Student: The target is a bacterial protein annotated as "Twin-arginine translocation pathway signal".

Target sequence: MYYNRRGFLTIGAQAAVSCLFPMSAIASINRLSTPERRLSFYNTHTHERLEVCYYTQGRHQPGALRKINYIFRDHYSGEIKPIHKDLIDFLHTISKTIGDGAQFHIISGYRSPETNAMLRKKTKAVAKNSLHMKGKAADIRVPDCDTKRLSNICMKLQAGGVGYYPESDFVHVDTGDVRCW

Starting minibinder: QHIFGVSIDTYKKVLEKFIDVRDELYRLYKEDTDENNEDLIRIIREIGKELGVSDSNASLLFWSLAEILKEQGKTTFTREGLVEAFEVIAKEYQ

Structure prediction before any mutation:
């Protein structure tokens, strides 16, 4: 299901066009771009920082992924869930598009079911079946890339869901159906 | 000597508690429903509290073990598999 700023588009008509790209365009771009993939994070709630090479020699590096799982943990509950590799690769492709040295400020990573339910009581904007609960979503900002530009970059990649939140100054990205809001 | 800021000896005690309930942990782990995840979190948290390990560090150990076993193609949690996975983690922090 596709979204744009003007409304919904029917998926069926657009699905017929995509045969020229691999099913995972993110994985293809990453394989062509670099033999090593690095990411830099700052968690806005815990103030933790991480710079890590998470992909080298054709493989995701398990120790690096564990560090990413940790810095992405639910800051309300302390709970950890594995962050999906597709989301991590999506973030890497975003960083390559912005430019080397981009650091993601993590506003929200994993949300436990308890945390998501608590946030839903405070606002109806929080989805009952949030992909944050599956380790498939992140709310991010990049200090040297304004949030409108960041949202446009994410939307053009067509790798999943993208939500633009100008008042709170972040972008939501996920690896669900391609859609935007 | 420490993994994620927890002594190896303390984490070995956490590991033994995970081993004691490994079939229930696997049952809850294998299907990623909200109900199973809530039950999984509760068990991990209870074990951590019993042994003085934070919720984050108990959770991190569990998921690190589970991900190693998944990458190895394991279809359940065995004592031998969990011990072997823990040794992989410990080796990373030597």
């Amino acid at each position: 299901m596709y979204y744009n700023r003007r409304g919904f588009l029917t998926i069926g008509a657009q699905a017929a066009v995509s045969c020229l790209f691999p099913m995972s365009a993110i994985a293809s771009i990453n394989r062509l771009s670099t033999p090593e993939r690095r990411l830099s994070f700052y968690n806005t709630h815990t103030h933790e920082r991480l710079e890590v090479c998470y992909y080298t020699q054709g493989r995701h590096q398990p120790g690096a992924l564990r560090k990413i799982n940790y810095i992405f943990r639910d800051h309300y509950s302390g709970e950890i869930k594995p962050i999906h590799k597709d989301l991590i690769d999506f973030l890497h492709t975003i960083s390559k598009t912005i430019g080397d040295g981009a650091q993601f400020h993590i506003i929200s990573g994993y949300r436990s079911p308890e945390t998501n339910a608590m946030l839903r009581k405070k606002t109806k904007a929080v989805a009952k079946n949030s992909l944050h609960m599956k380790g498939k979503a992140a709310d991010i900002r990049v200090p040297d890339c304004d949030t409108k530009r960041l949202s446009n970059i994410c939307m053009k990649l067509q790798a999943g869901g993208v939500g633009y939140y100008p008042e709170s100054d972040f972008v939501h990205v996920d690896t669900g159906d391609v859609r935007c809001w | 000597q420490h993994i994620f800021g927890v002594s190896i000896d303390t984490y070995k005690k956490v590991l033994e508690k995970f081993i004691d309930v490994r079939d229930e942990l696997y049952r809850l782990y294998k299907e990623d429903t909200d109900e199973n995840n809530e039950d999984l979190i509760r068990i991990i948290r209870e074990i951590g509290k019993e042994l003085g390990v934070s919720d984050s560090n108990a959770s991190l150990l569990f998921w690190s073990l589970a991900e190693i076993l998944k990458e190895q193609g394991k279809t359940t949690f065995t004592r031998e598999g969990l011990v072997e996975a823990f040794e992989v983690i410990a080796k990373e922090y030597q």

All structures and binding outcomes here are computed predictions, not measurements.

Would the W63V variant be predicted to bind better or worse than the starting design?

Tutor: Far worse. The binder's Trp63, on helix 3, hydrogen-bonds to the backbone of the target's Ile80 and rests against Lys81 and Pro82. With valine, no reliable complex emerges, probably because it has neither the broad ring nor its hydrogen-bond donor.

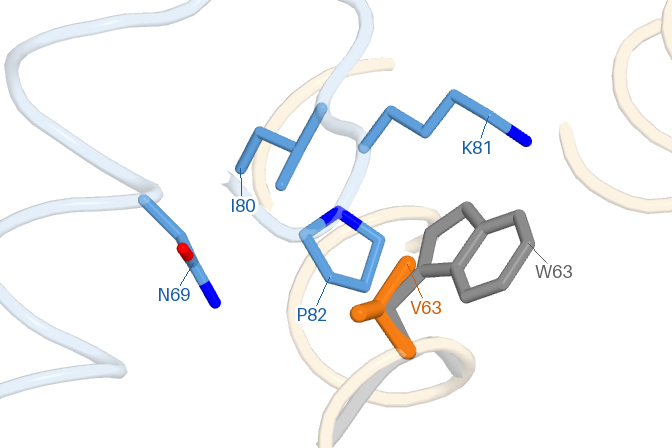
W63V laid onto the earlier design's pose, with the old side chain gray, the new one orange, and target Asn69, Ile80, Lys81 and Pro82 blue. Dashes in these pictures mark polar contacts in a single prediction; a bond that most other predictions lack is treated as absent in the text.

Student: Is D32G expected to increase affinity?

Tutor: No; a large decrease is expected. Asp32, in a binder loop, forms salt bridges with the target's Lys81 and Lys134, plus a backbone hydrogen bond to Lys134. Glycine removes the charge and may loosen the loop, and the binder's placement becomes uncertain.

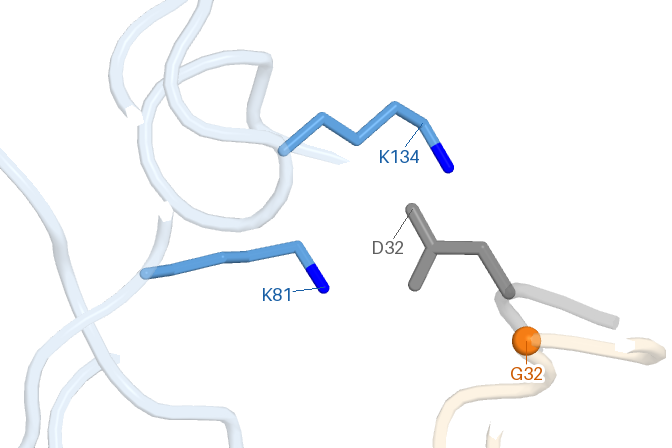
D32G beside target Lys81 and Lys134.

Student: Is predicted binding diminished in the E67D variant?

Tutor: Yes, diminished. Glu67 on binder helix 3 lies against the target's Pro82. Aspartate keeps the charge but is one carbon shorter, so reach may matter, though there is no dependable model of this complex to check.

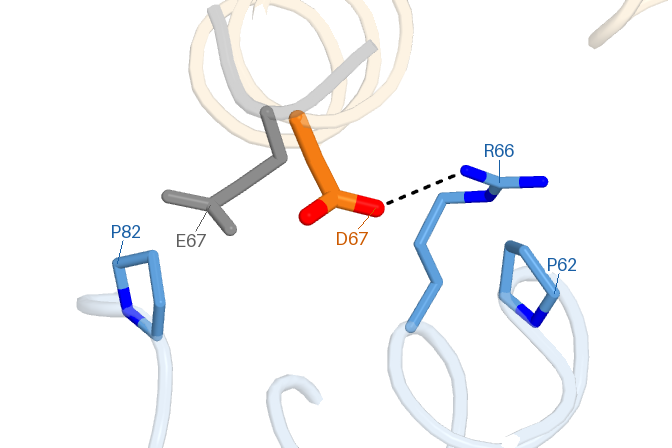
E67D with target Pro62, Arg66 and Pro82.

Student: Is D34P a neutral change for predicted binding?

Tutor: No, it's beneficial, and it joins the running best. On binder helix 2, Asp34's salt bridge to the target's Lys134 gives way to proline packing against the target's Pro113. Contact between two nonpolar rings may be worth more here than the charge pair.

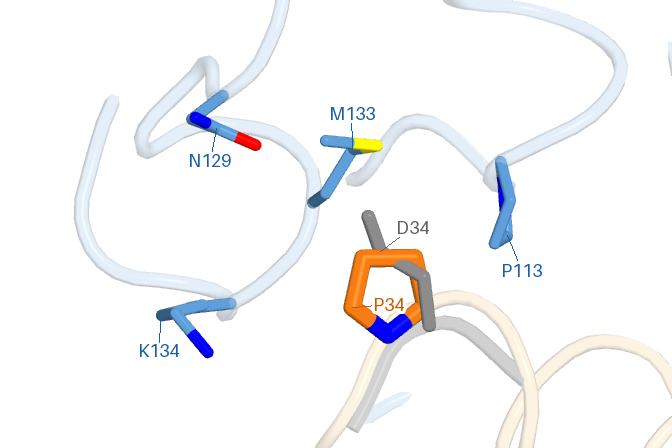
D34P with target Pro113, Asn129, Met133 and Lys134.

Student: Is modelled binding lower or higher after F4L?

Tutor: Lower. Phe4, in a binder loop, only grazes the target's Arg66, yet the leucine variant cannot be placed with confidence. That faint contact doesn't explain the loss.

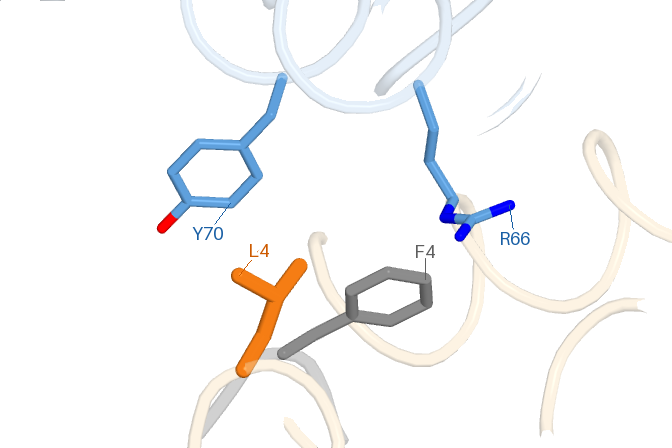
F4L with target Arg66 and Tyr70.

Student: Would the S56Q variant bind better or worse than the running best?

Tutor: Far worse, by prediction. Ser56 on binder helix 3 sits against the target's Gly78 and hydrogen-bonds to its backbone. Glutamine gives no convincing bound arrangement. It can form hydrogen bonds too, but is probably too long for such a close approach.

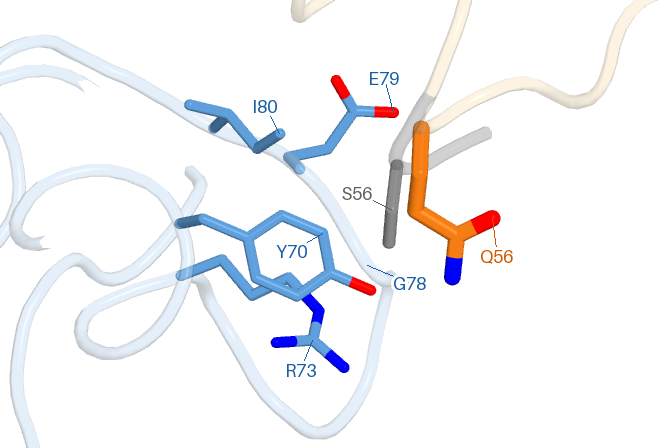
S56Q with target Tyr70, Arg73, Gly78, Glu79 and Ile80.

Student: Is S56P expected to increase affinity?

Tutor: No; a decrease is expected. Proline fits against the target's Arg73 and Gly78 but cannot donate serine's hydrogen bond. Nearby, the binder's Ser59 switches its hydrogen bond from the target's Ile80 backbone to Glu79. The new contacts apparently don't repay the lost bonds to the backbone.

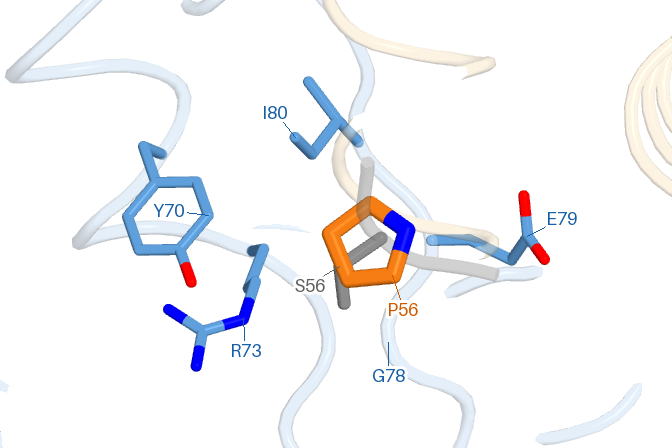
S56P with target Tyr70, Arg73, Gly78, Glu79 and Ile80.

Student: Is computed binding diminished in the S56M variant?

Tutor: Yes, greatly, and how the binder would sit is unclear. Methionine lacks the hydroxyl that bonds to the target's Gly78, and its length probably crowds that spot.

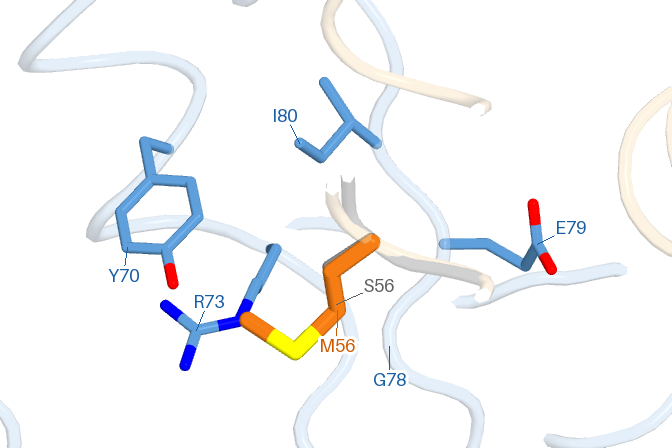
S56M laid onto the earlier design's pose, with target Tyr70, Arg73, Gly78, Glu79 and Ile80.

Student: Is E38I neutral as far as predicted binding goes?

Tutor: No, it's beneficial, and it is carried forward with D34P. Both side chains, on binder helix 2, touch the target's Pro113, but isoleucine plausibly suits that nonpolar ring better and removes a negative charge near the target's Glu114. The binder's Ile68 also gains contact with the target's Arg66.

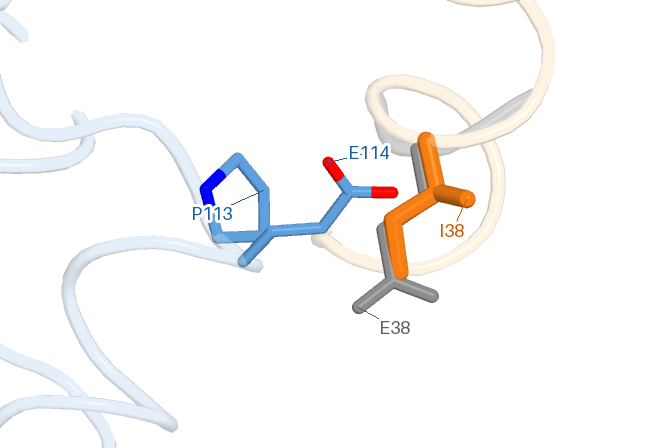
E38I beside target Pro113 and Glu114.

Student: Is predicted binding lower or higher after I41N?

Tutor: Much higher, making this the running best. Ile41 on binder helix 2 presses a nonpolar group against the target's charged Glu79. Asparagine keeps the contact and adds a hydrogen bond, likely a better match for a carboxylate.

Elsewhere, the binder's Asn37 and Ser56 gain hydrogen bonds to the target's Lys81 and Arg73, respectively. The binder's Ser59 now touches Glu79, while its Asp55 no longer sits close to that like charge. These shifts may contribute, despite the loss of binder Arg45's salt bridge to target Glu114 and binder Trp63's contact with target Lys81.

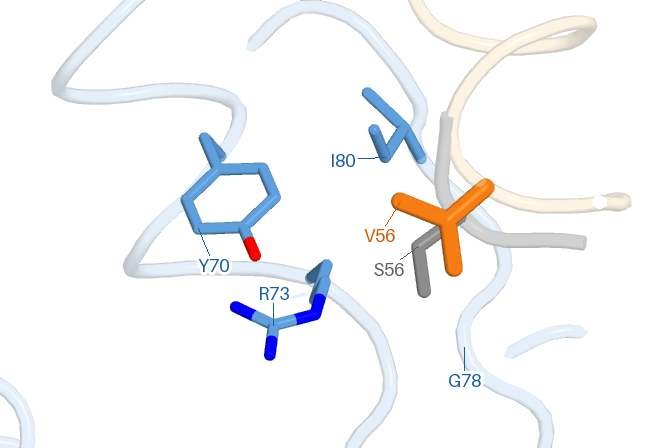
S56V with target Tyr70, Arg73, Gly78 and Ile80.

Student: Would the S56V variant, made from the design carrying only D34P and E38I, be predicted to bind better or worse than that design?

Tutor: Far worse, with no trustworthy complex. This variant comes just before I41N in the series. Valine is fairly small, but it is branched and cannot hydrogen-bond to the target's Gly78 backbone as serine does, and either feature may hurt.

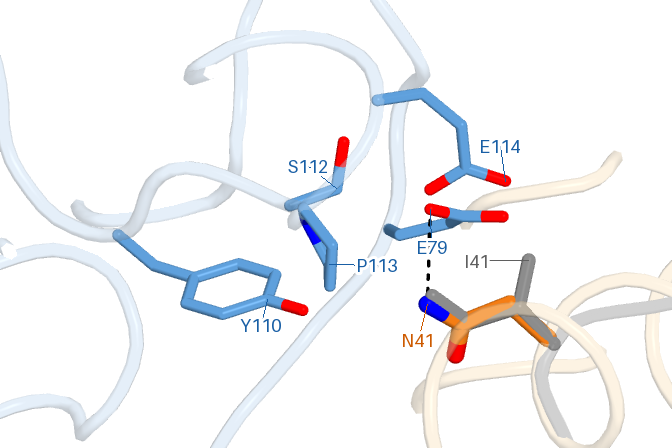
I41N with target Glu79, Tyr110, Ser112, Pro113 and Glu114.

Student: With I41N in place, is W63Y expected to increase affinity?

Tutor: No; a large decrease is expected. In the running best, Trp63 hydrogen-bonds to the target's Ile80 backbone and covers Ile80 and Pro82. Tyrosine is also an aromatic donor, yet it leaves the binding mode unresolved. Together with valine's result, this suggests that tryptophan's particular shape and donor position matter.

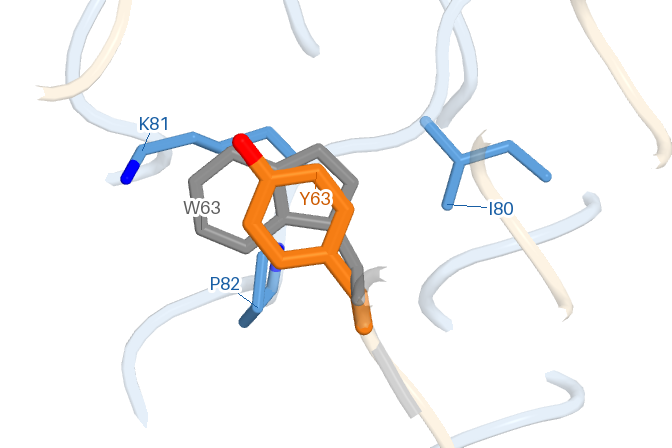
W63Y beside target Ile80, Lys81 and Pro82.

Student: Is predicted binding diminished in the S56A variant?

Tutor: Yes, sharply. Alanine still touches the target's Gly78 but loses the hydrogen bonds to that backbone and to Arg73. The binder's Asn37 also loses its bond to the target's Lys81. Since alanine is serine without the hydroxyl, small size alone seems insufficient.

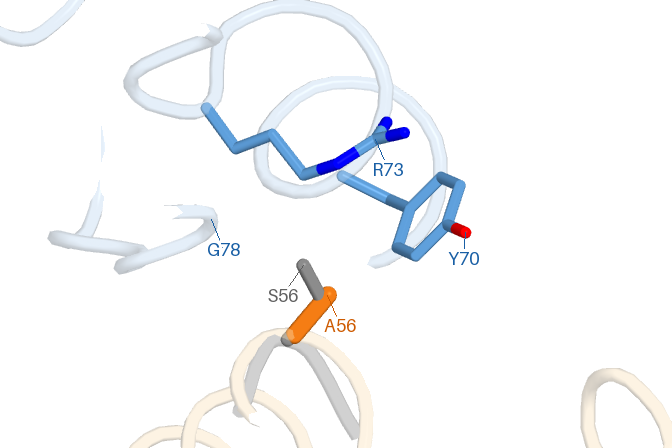
S56A with target Tyr70, Arg73 and Gly78.

Student: Is E92L a neutral change for modelled binding?

Tutor: No, it's strongly detrimental. Glu92 on binder helix 4 forms a salt bridge with the target's Arg66, and the leucine variant has no well-defined placement. The cause could be the lost charge or a greasy group in polar surroundings; this variant alone cannot separate them.

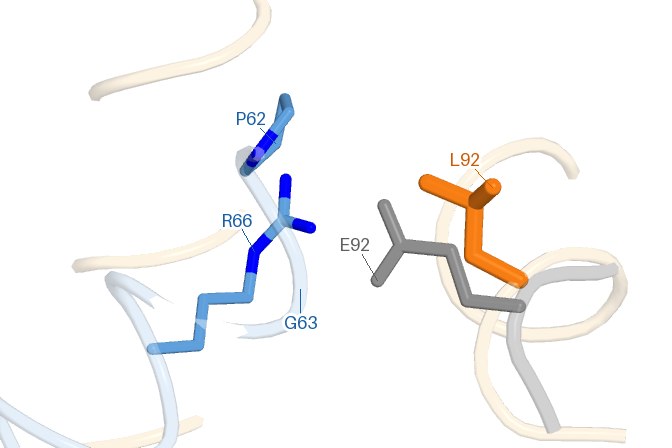
E92L with target Pro62, Gly63 and Arg66.

Student: Is predicted binding lower or higher after D55V?

Tutor: Higher, and the change is kept. Asp55 on binder helix 3 merely brushes the target's Ser77 and Gly78, whereas valine nestles against Gly78 and Glu79. An uncharged group probably suits that acidic neighbor better.

The binder's Asn41 also gains a hydrogen bond to target Tyr110, and its Trp63 regains contact with target Lys81. The binder's Ser56, Ser59 and Ile68 lose packing against the target's Gly78, Glu79 and Arg66, respectively.

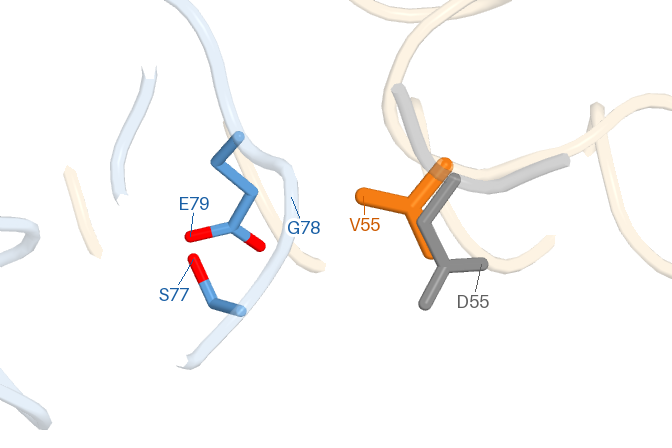
D55V beside target Ser77, Gly78 and Glu79.

Student: Would the E92S variant be expected to bind better or worse than the running best?

Tutor: Neither; about the same, so Glu92 stays. Serine hardly reaches the target's Arg66, so the salt bridge appears dispensable. That points to leucine's bulk or nonpolar character as the likelier problem in E92L.

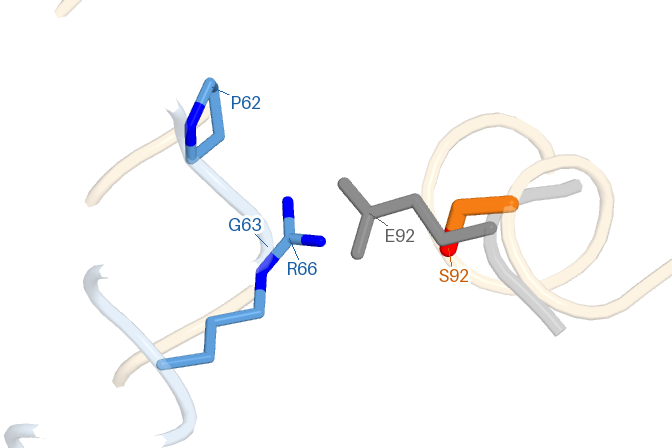
E92S with target Pro62, Gly63 and Arg66.

Student: Which design ranks best overall?

Tutor: The one carrying D34P, E38I, I41N and D55V. It is predicted to bind far better than the start, with a confidently modelled interface.

Its sequence: QHIFGVSIDTYKKVLEKFIDVRDELYRLYKEDTPENNIDLNRIIREIGKELGVSVSNASLLFWSLAEILKEQGKTTFTREGLVEAFEVIAKEYQ

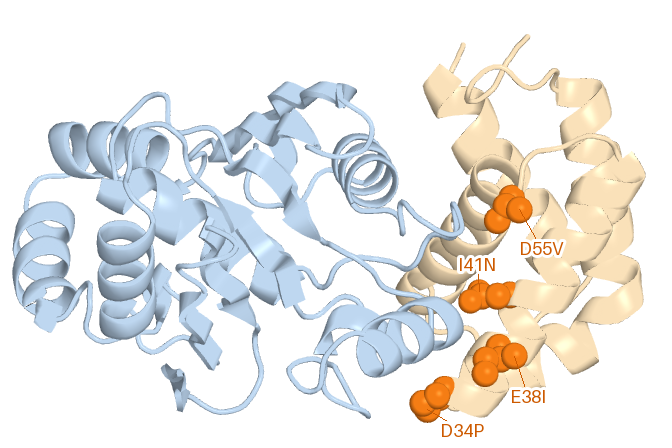
The whole final complex, with the target pale blue, the binder pale orange, and side chains that differ from the start as orange spheres.

Student: What does this target want from a binder?

Tutor: The predictions favor hydrogen bonds from binder helix 3 to the backbone of a target loop: Ser56 to Gly78, and Ser59 and Trp63 to Ile80. Position 56 appears to need a small side chain with a hydroxyl, and position 63 the tryptophan ring. They also favor an acidic Asp32 facing the target's Lys81 and Lys134.

Near the target's Pro113, nonpolar binder residues fare better, namely Pro34 and Ile38. Around the target's Glu79, the preference is for a hydrogen-bonding Asn41 and an uncharged Val55, alongside a salt bridge from the binder's Arg45.

The predictions argue against replacing the binder's Ser56 or Trp63, stripping Asp32 to glycine, shortening Glu67, or putting leucine at position 4 or 92, although a small polar serine is tolerated at 92.